The starting design is a helical, 93-residue minibinder modelled against the chemotaxis protein CheW from Comamonas. All structures here are computed, and each change in binding is a prediction, not a measurement.

Target: MALTPATEPAPLHLLFNLGADRYALPASVVRKIMPLQRLKHVPEAPAWVAGLLSYHGEIIPVLDLCQRVFGQKARHSINTRMVLLHYSSTQSLGLILEKANQVMRLPSPAQQPTGLDAGGAYLGAVQAQGLGDMIQHISIEGLLPPDMVQLLFPPQGKLA

Starting design: NELSEEEKYLIKKMDRIGAGLLYLYFSADDDEELEKLIRKVFKKFSIKELKFLLEYFEGELEFEKNSGKNKRFAKIYEKFIKFLKKYIKELEQ

Co-folded model of the target and the binder:
Amino acid sequence: MALTPATEPAPLHLLFNLGADRYALPASVVRKIMPLQRLKHVPEAPAWVAGLLSYHGEIIPVLDLCQRVFGQKARHSINTRMVLLHYSSTQSLGLILEKANQVMRLPSPAQQPTGLDAGGAYLGAVQAQGLGDMIQHISIEGLLPPDMVQLLFPPQGKLA
Amino acid sequence: NELSEEEKYLIKKMDRIGAGLLYLYFSADDDEELEKLIRKVFKKFSIKELKFLLEYFEGELEFEKNSGKNKRFAKIYEKFIKFLKKYIKELEQ
Repeated sequence: MALTPATEPAPLHLLFNLGADRYALPASVVRKIMPLQRLKHVPEAPAWVAGLLSYHGEIIPVLDLCQRVFGQKARHSINTRMVLLHYSSTQSLGLILEKANQVMRLPSPAQQPTGLDAGGAYLGAVQAQGLGDMIQHISIEGLLPPDMVQLLFPPQGKLA
Repeated sequence: NELSEEEKYLIKKMDRIGAGLLYLYFSADDDEELEKLIRKVFKKFSIKELKFLLEYFEGELEFEKNSGKNKRFAKIYEKFIKFLKKYIKELEQ
């Protein structure tokens, strides 16, 4: 039967909205999907840094991508979720994502947004999904500039 | 050579079910909750459909083991296979 893997299956993605548009990120980097949680404010961070989450003893920075992309906070509706990602082997990053309610297979984009030095490096290829549907791919590698990495992931010093 | 429309439909159905279970995996707090949620999905399908789903997961697991790129997904599919085999056995009793 065709259920036997004869070819490499298309990768799984988490779908979500930023504003009126549909986006995807790889399901392979998703750690947890949870309801919105109370966050601690981060002084001097840009508005698109929503705050810090305390999660099982771990402090996880959380971003509002809608705020970053469109200058408007994500709406806190029934389908808005806090999505925790594996940002690196040792660091987690949270996102507030509207309509983060679906996982599906999507073909890998032909171009990968890697090596970009612009602030929008996390925005990848746009992919048509059926008639009239457009999905913007997002890459996690470019989500945080280096100065924000230092602000949000300070070293866990001994006594420091 | 070419997939029939029925085969294309079956593949899409199994893909949708598998993706839904993966969403539940990310959403559940522990294995006990995960199994409860997954069993609610399983009961919507006939034993024949569940056996197709088992073949589908076994294929996905084999792909992940051979690629070596995502060991987390291999472990996730092993867990889905364990729960599904348990559920099918209960139906056959």

The binder's first helix lies across the target's strands, with Ala19 on target Val103, Tyr23 among target Leu14, Ile33 and Val103, and Phe26 on target Val30 and Ile33. Binder Asp15 and Glu60 form salt bridges with target Arg105. The third helix meets the target's N-terminal tail, while the fourth reaches target Ala27 and Ser28.

## L3Q and F45Y

Are these binder mutations affinity-enhancing, affinity-reducing or affinity-neutral?

Result: Affinity-enhancing, by prediction. Binder Leu3 has no stable contact, whereas glutamine's amide hydrogen-bonds to the backbone of target Thr4. Binder Arg72 also settles against target His86. Position 45 stays out of contact, so Gln3 is the likelier contributor. Both mutations carry forward into the current lead.

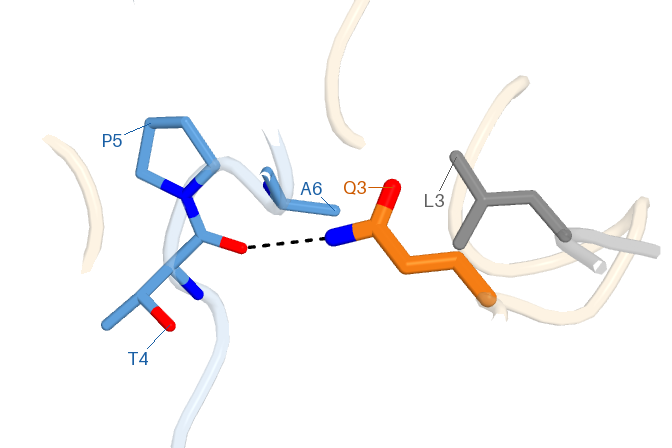
L3Q near target Thr4, Pro5 and Ala6, with the old side chain gray, the new one orange and target residues blue. Each close-up shows one of several predicted models, with close polar atoms joined by dashes; the discussion ignores those that don't recur across predictions.

## S27Y and E55Y

Can I order this variant without worrying about losing binding?

Result: Yes, predicted binding holds steady. Binder Ser27 only brushes the target, while tyrosine packs against target Ile33, Pro35 and Arg81. Position 55 remains marginal. Binder Ala28 loses its hydrogen bond to target Lys32 as residues 26 and 27 gain theirs, so the contacts may simply trade off. The current lead stays.

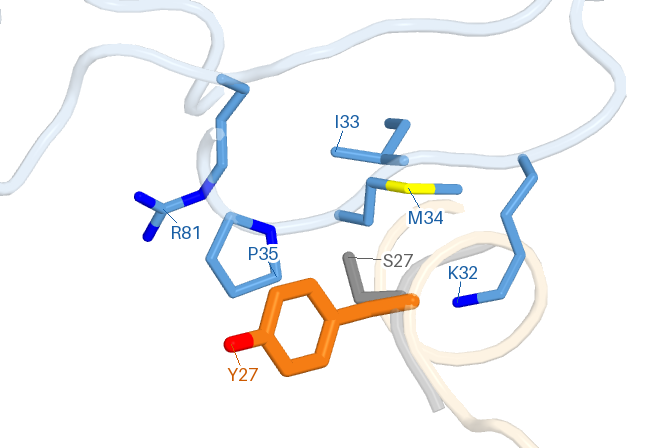
S27Y beside target Lys32, Ile33, Pro35 and Arg81.

## A19S and F73R

Does this pair compromise binding relative to the current lead?

Result: Yes, it is predicted to. Binder Ser19 still meets target Val103, but brings a hydroxyl to a nonpolar contact. Binder Arg73 barely reaches target Ala27 and Ser28, where phenylalanine packs. Either change could be responsible, and neither is kept.

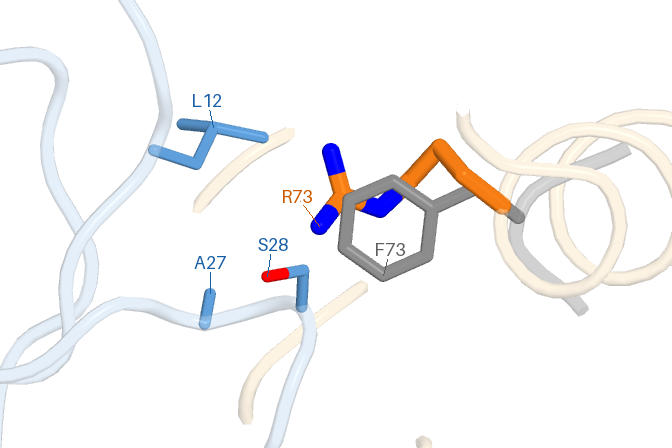
F73R near target Leu12, Ala27 and Ser28.

## S27E and F52D

Is this variant likely to gain or lose affinity?

Result: Likely neither, so the current lead stands. Binder Glu27 packs on target Ile33 and hydrogen-bonds through its backbone to target Lys32. Aspartate at binder position 52 gives up most of phenylalanine's contact with target Leu3. Either the changes cancel or both matter little.

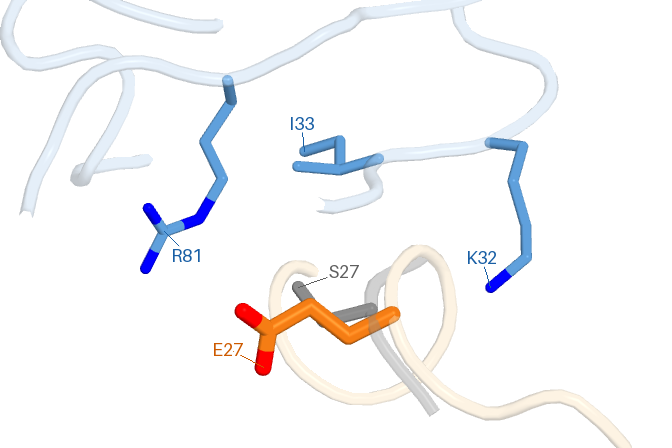
S27E beside target Lys32, Ile33 and Arg81.

## A19V and D29E

How would you categorise this pair's effect on affinity?

Result: The prediction is affinity-reducing, and the pair is dropped. Binder Val19 touches target Leu12 as well as Val103, but binder Tyr23 loses target Leu14 and binder Arg72 loses its bond to target Val30. Position 29 only grazes target Lys32 either way. The branched valine may be wedging the helix away.

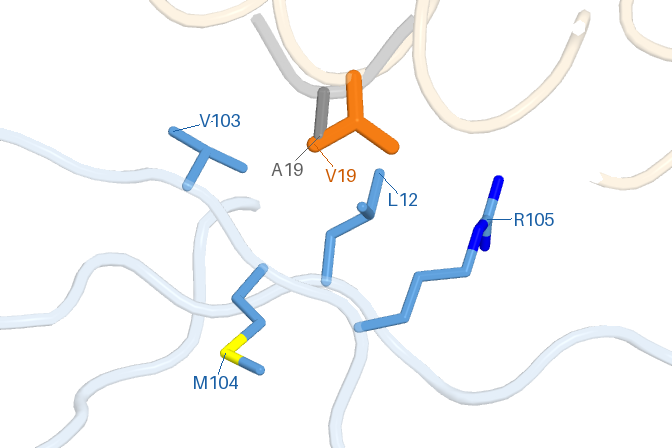
A19V near target Leu12, Val103 and Arg105.

## L22Y and F26Y

Could I order these two tyrosines and expect to keep binding?

Result: No, predicted binding drops sharply, and they are set aside. Binder Tyr22 keeps leucine's contact with target Leu12, and binder Tyr26 adds a hydrogen bond to the backbone of target Ala27. However, binder Ala19 loses target Val103 and binder Tyr23 loses target Leu14. The extra bulk probably disturbs a close fit.

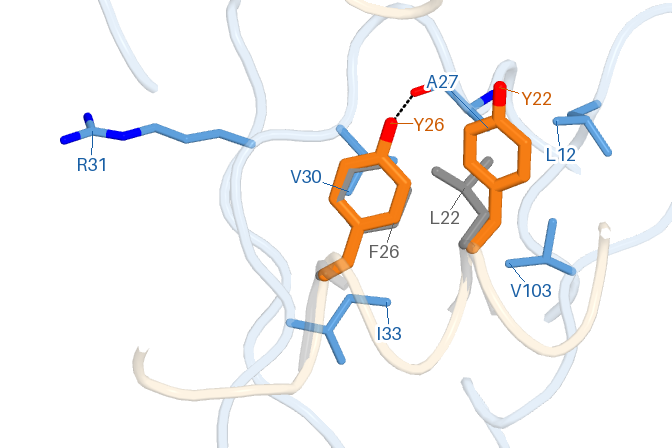
F26Y and L22Y among target Leu12, Ala27, Val30 and Ile33.

## F26N and R72N

Do these two asparagines compromise binding?

Result: Yes, severely in the prediction, so the current lead remains. In that design, binder Phe26 covers target Val30 and Ile33, and binder Arg72 bonds to the backbone of target Ser28 and Val30. The variant has no reliable pose, so its contacts cannot be read. A small amide is plausibly a poor substitute for a ring on nonpolar surface.

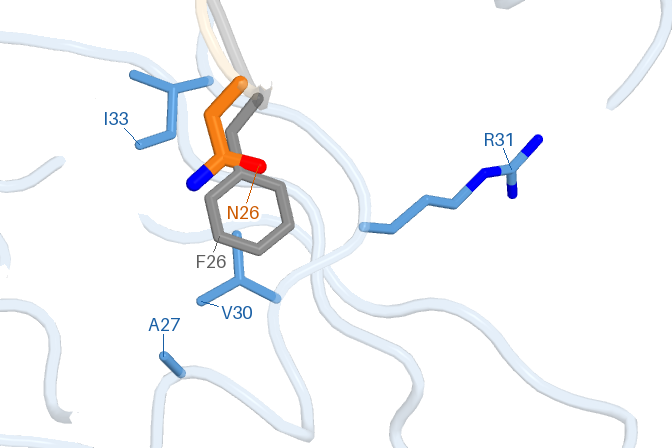
F26N laid onto the earlier pose, near target Val30 and Ile33.

## S27Y and R72N

Would you expect a gain or a loss of affinity here?

Result: Neither; affinity probably holds, and nothing is adopted. Binder Asn72 gives up all of arginine's steady contacts, while binder Tyr27 packs on target Ile33 and Pro35. Unless tyrosine compensates, Arg72 is dispensable, which points to F26N as the main problem in the previous variant.

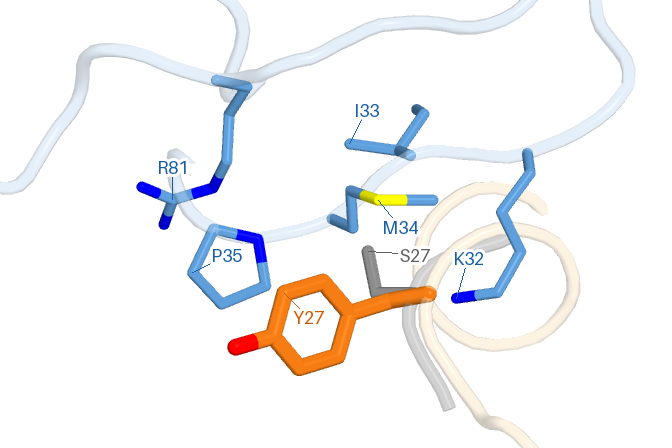
S27Y near target Lys32, Ile33 and Pro35.

## A28E and F52N

Is this combination affinity-enhancing, affinity-reducing or affinity-neutral?

Result: Affinity-reducing, as modelled, and it is not kept. Binder Glu28 loses alanine's backbone hydrogen bond to target Lys32, despite their opposite charges. Binder Asn52 still meets target Leu3, but binder Ile11 no longer does. Since aspartate was tolerated at 52, Glu28 is the stronger suspect.

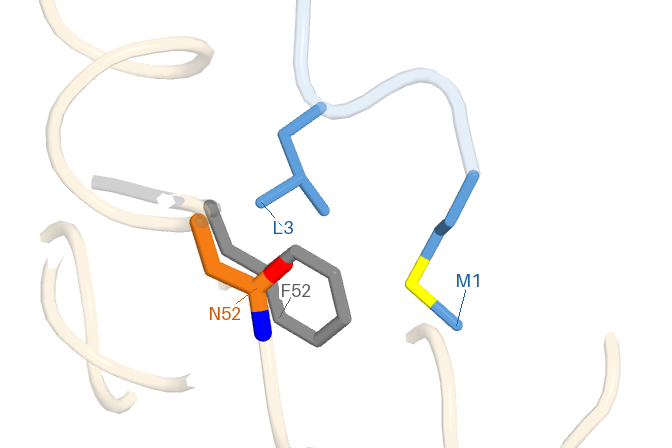
F52N near target Met1 and Leu3.

## D29N and F73Q

Is this variant safe to order, as far as binding goes?

Result: Yes, predicted binding is about level, leaving the current lead in place. Binder Asn29 skims target Lys32 much as aspartate does. Binder Gln73 loses the ring's packing on target Ala27 and Ser28. That packing therefore seems optional, suggesting that A19S with F73R suffered from the serine or from arginine itself.

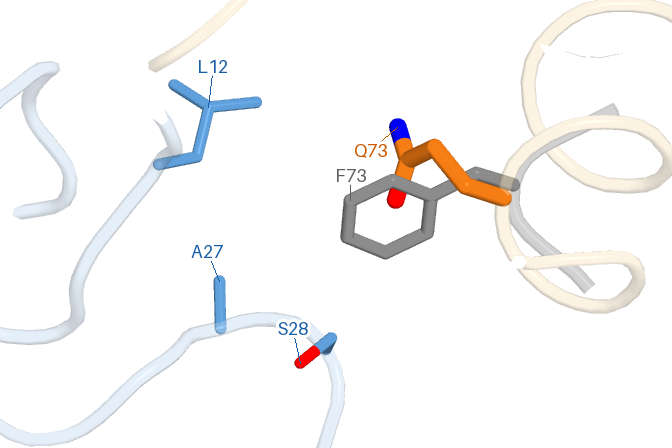
F73Q near target Leu12, Ala27 and Ser28.

## L10M and F63S

Do these mutations weaken binding relative to the current lead?

Result: No, the variant is predicted to match it and does not replace it. Binder Met10 loses leucine's faint touch on target Leu3, and binder Ser63 loses phenylalanine's contact with target Glu8. A ring against a charged residue probably offers little.

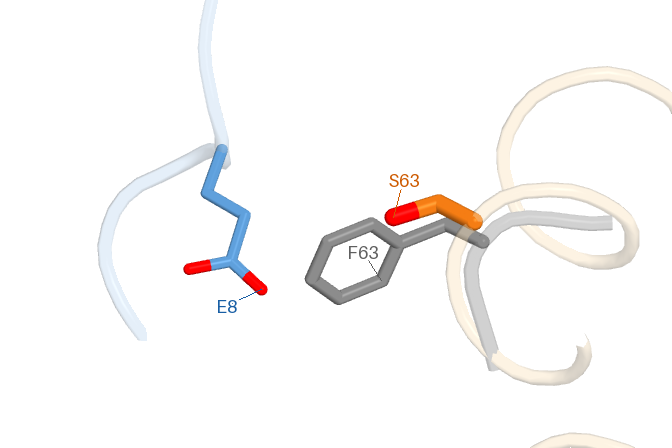
F63S near target Glu8.

## A19K and F52Y

Which way is affinity likely to move with this pair?

Result: A large loss is predicted, and the pair is discarded. Binder Lys19 puts a long, charged side chain against nonpolar target Leu12 and Val103, and binder Tyr23 again loses target Leu14. Binder position 52 shifts from target Leu3 to Met1. Every replacement of Ala19 accompanies a predicted loss, suggesting a tight, nonpolar site, although none is tested alone.

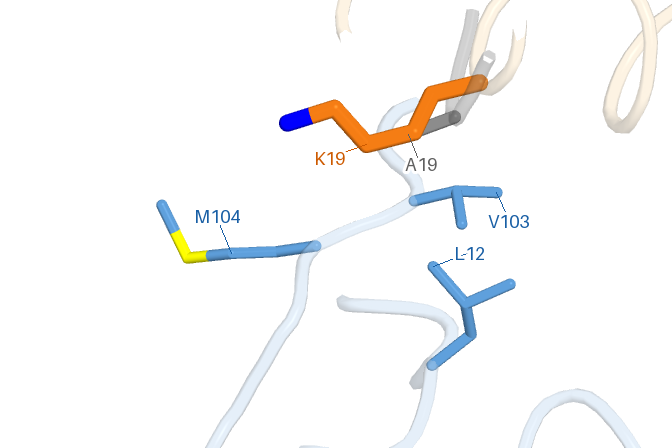
A19K against target Leu12 and Val103.

## E55L and Y56K

Into which category does this variant's effect on affinity fall?

Result: Affinity-neutral, by prediction, so the current lead continues. Binder Leu55 loses glutamate's glancing contacts with the target's first residues. Binder Lys56 gives up tyrosine's hydrogen bond to target Arg105, which apparently contributes little.

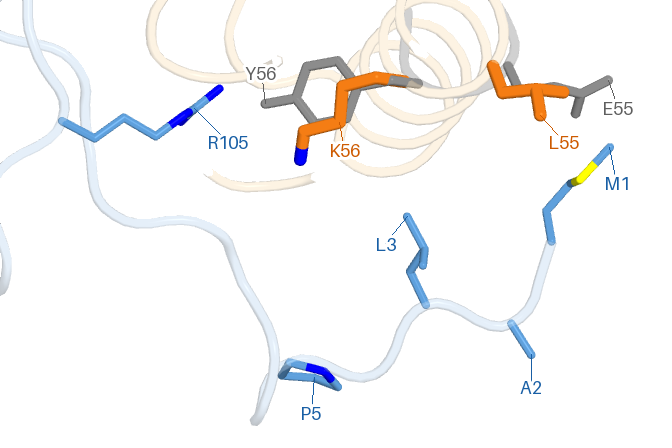
E55L and Y56K near target Met1, Leu3 and Arg105.

## L10R and F52W

Can I order this pair without fear of weaker binding?

Result: Yes, binding is expected to hold, though neither mutation is retained. Binder Arg10 and Trp52 make no lasting contact, whereas leucine grazes target Leu3 and phenylalanine packs on it. The end of the target's tail seems undemanding, perhaps because it is flexible.

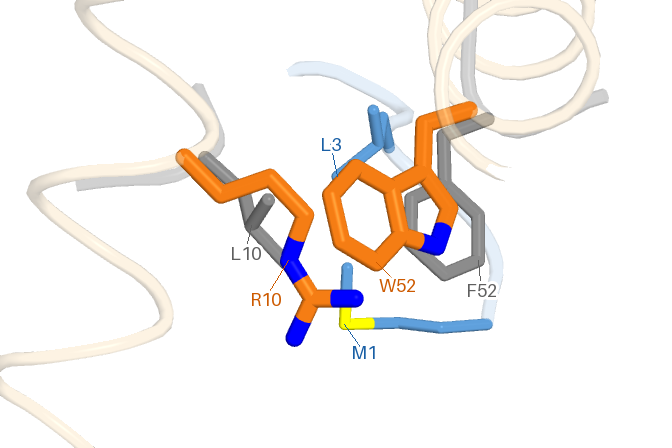
F52W and L10R near target Met1 and Leu3.

## F26M and F73L

Does this variant give up binding against the current lead?

Result: Yes, according to the prediction, and it is dropped. Binder Met26 keeps the contacts with target Val30 and Ile33, while binder position 73 moves from target Ala27 and Ser28 to Leu12. The contacts do not clearly explain the loss. Since position 73 tolerated glutamine, methionine may fill the Phe26 site less well than a flat ring.

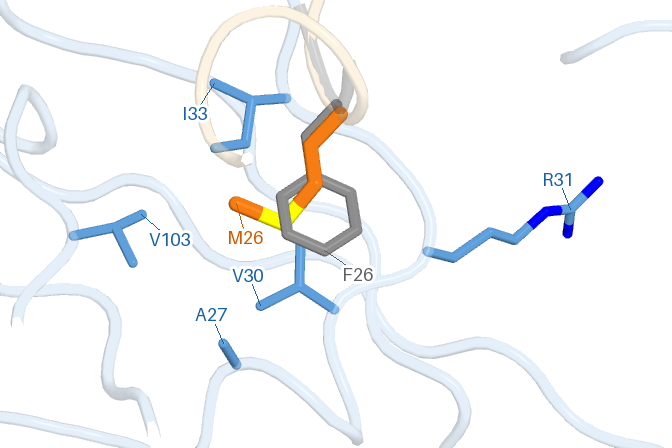
F26M beside target Ala27, Val30 and Ile33.

## E60M and F63M

Are these two methionines likely to gain or lose affinity?

Result: A gain is predicted. Binder Met60 exchanges glutamate's salt bridge to target Arg105 for packing on target Pro5 and Pro9, and binder position 63 moves from target Glu8 to Pro9. Binder Ile11 also gains target Pro5. Flexible, nonpolar side chains plausibly suit these proline rings, though the two contributions cannot be separated. Both join the current lead.

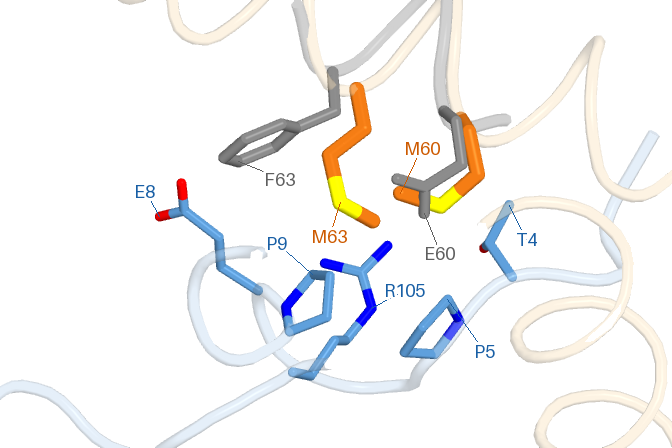
E60M and F63M near target Pro5, Glu8, Pro9 and Arg105.

## Y56F and L84A

Would you call this pair affinity-enhancing, affinity-reducing or affinity-neutral?

Result: Affinity-neutral in the model, so neither is kept. Binder Tyr56 now packs on target Leu3, and phenylalanine does the same without the hydroxyl. Binder position 84 stays out of contact. Binder Ser27 loses a backbone bond to target Lys32 at no evident cost.

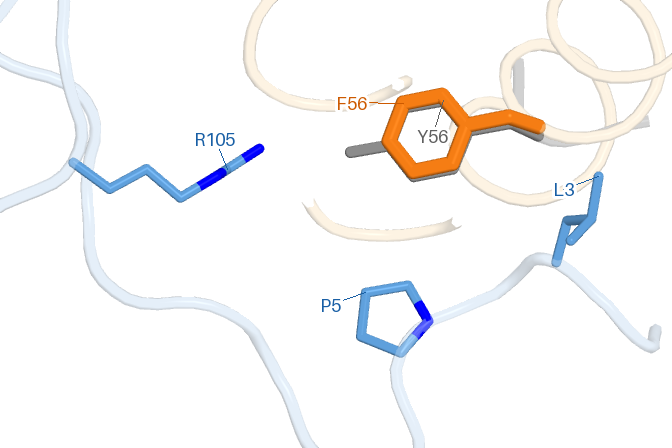
Y56F near target Leu3, Pro5 and Arg105.

## F52L and E55V

May I order this variant and count on binding holding up?

Result: Yes, predicted binding is about unchanged, and the current lead stays. Binder Leu52 preserves phenylalanine's packing on target Leu3, while binder Val55 makes less contact there than glutamate. Position 52 evidently needs no ring.

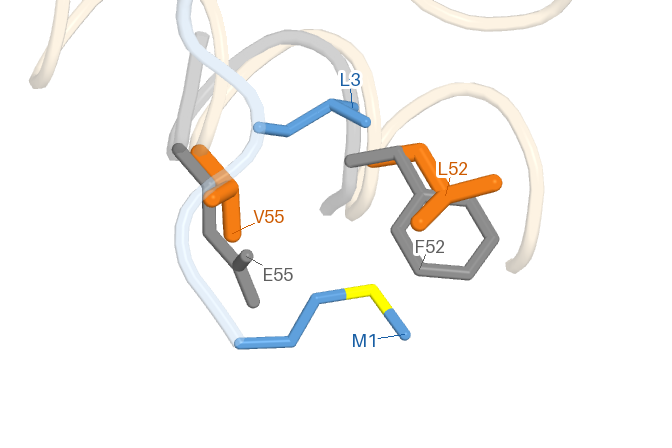
E55V and F52L near target Met1 and Leu3.

## What this target wants

The best design carries L3Q, F45Y, E60M and F63M, and is predicted to bind far better than the start.

Final design: NEQSEEEKYLIKKMDRIGAGLLYLYFSADDDEELEKLIRKVFKKYSIKELKFLLEYFEGMLEMEKNSGKNKRFAKIYEKFIKFLKKYIKELEQ

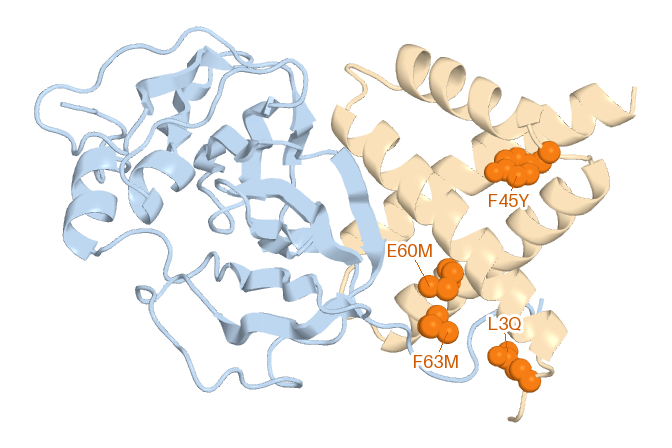
The final complex, with the target pale blue, the binder pale orange and mutated side chains as orange spheres.

The predictions favor a closely fitted first helix: small, nonpolar Ala19 against target Val103, and Phe26 over target Val30 and Ile33. Binder Tyr23 and the Asp15 salt bridge to target Arg105 persist in the final interface, though neither was varied. Alanine looks preferable to glutamate at binder position 28.

Along the target's tail, the predictions favor methionines at binder positions 60 and 63 against the prolines, and probably a hydrogen-bonding glutamine at 3. Binder positions 10, 27, 52, 55 and 56 appear permissive. They disfavor bulk or polarity at 19, replacement of Phe26, and paired tyrosines at 22 and 26, where an added hydrogen bond does not appear to repay the disturbed packing.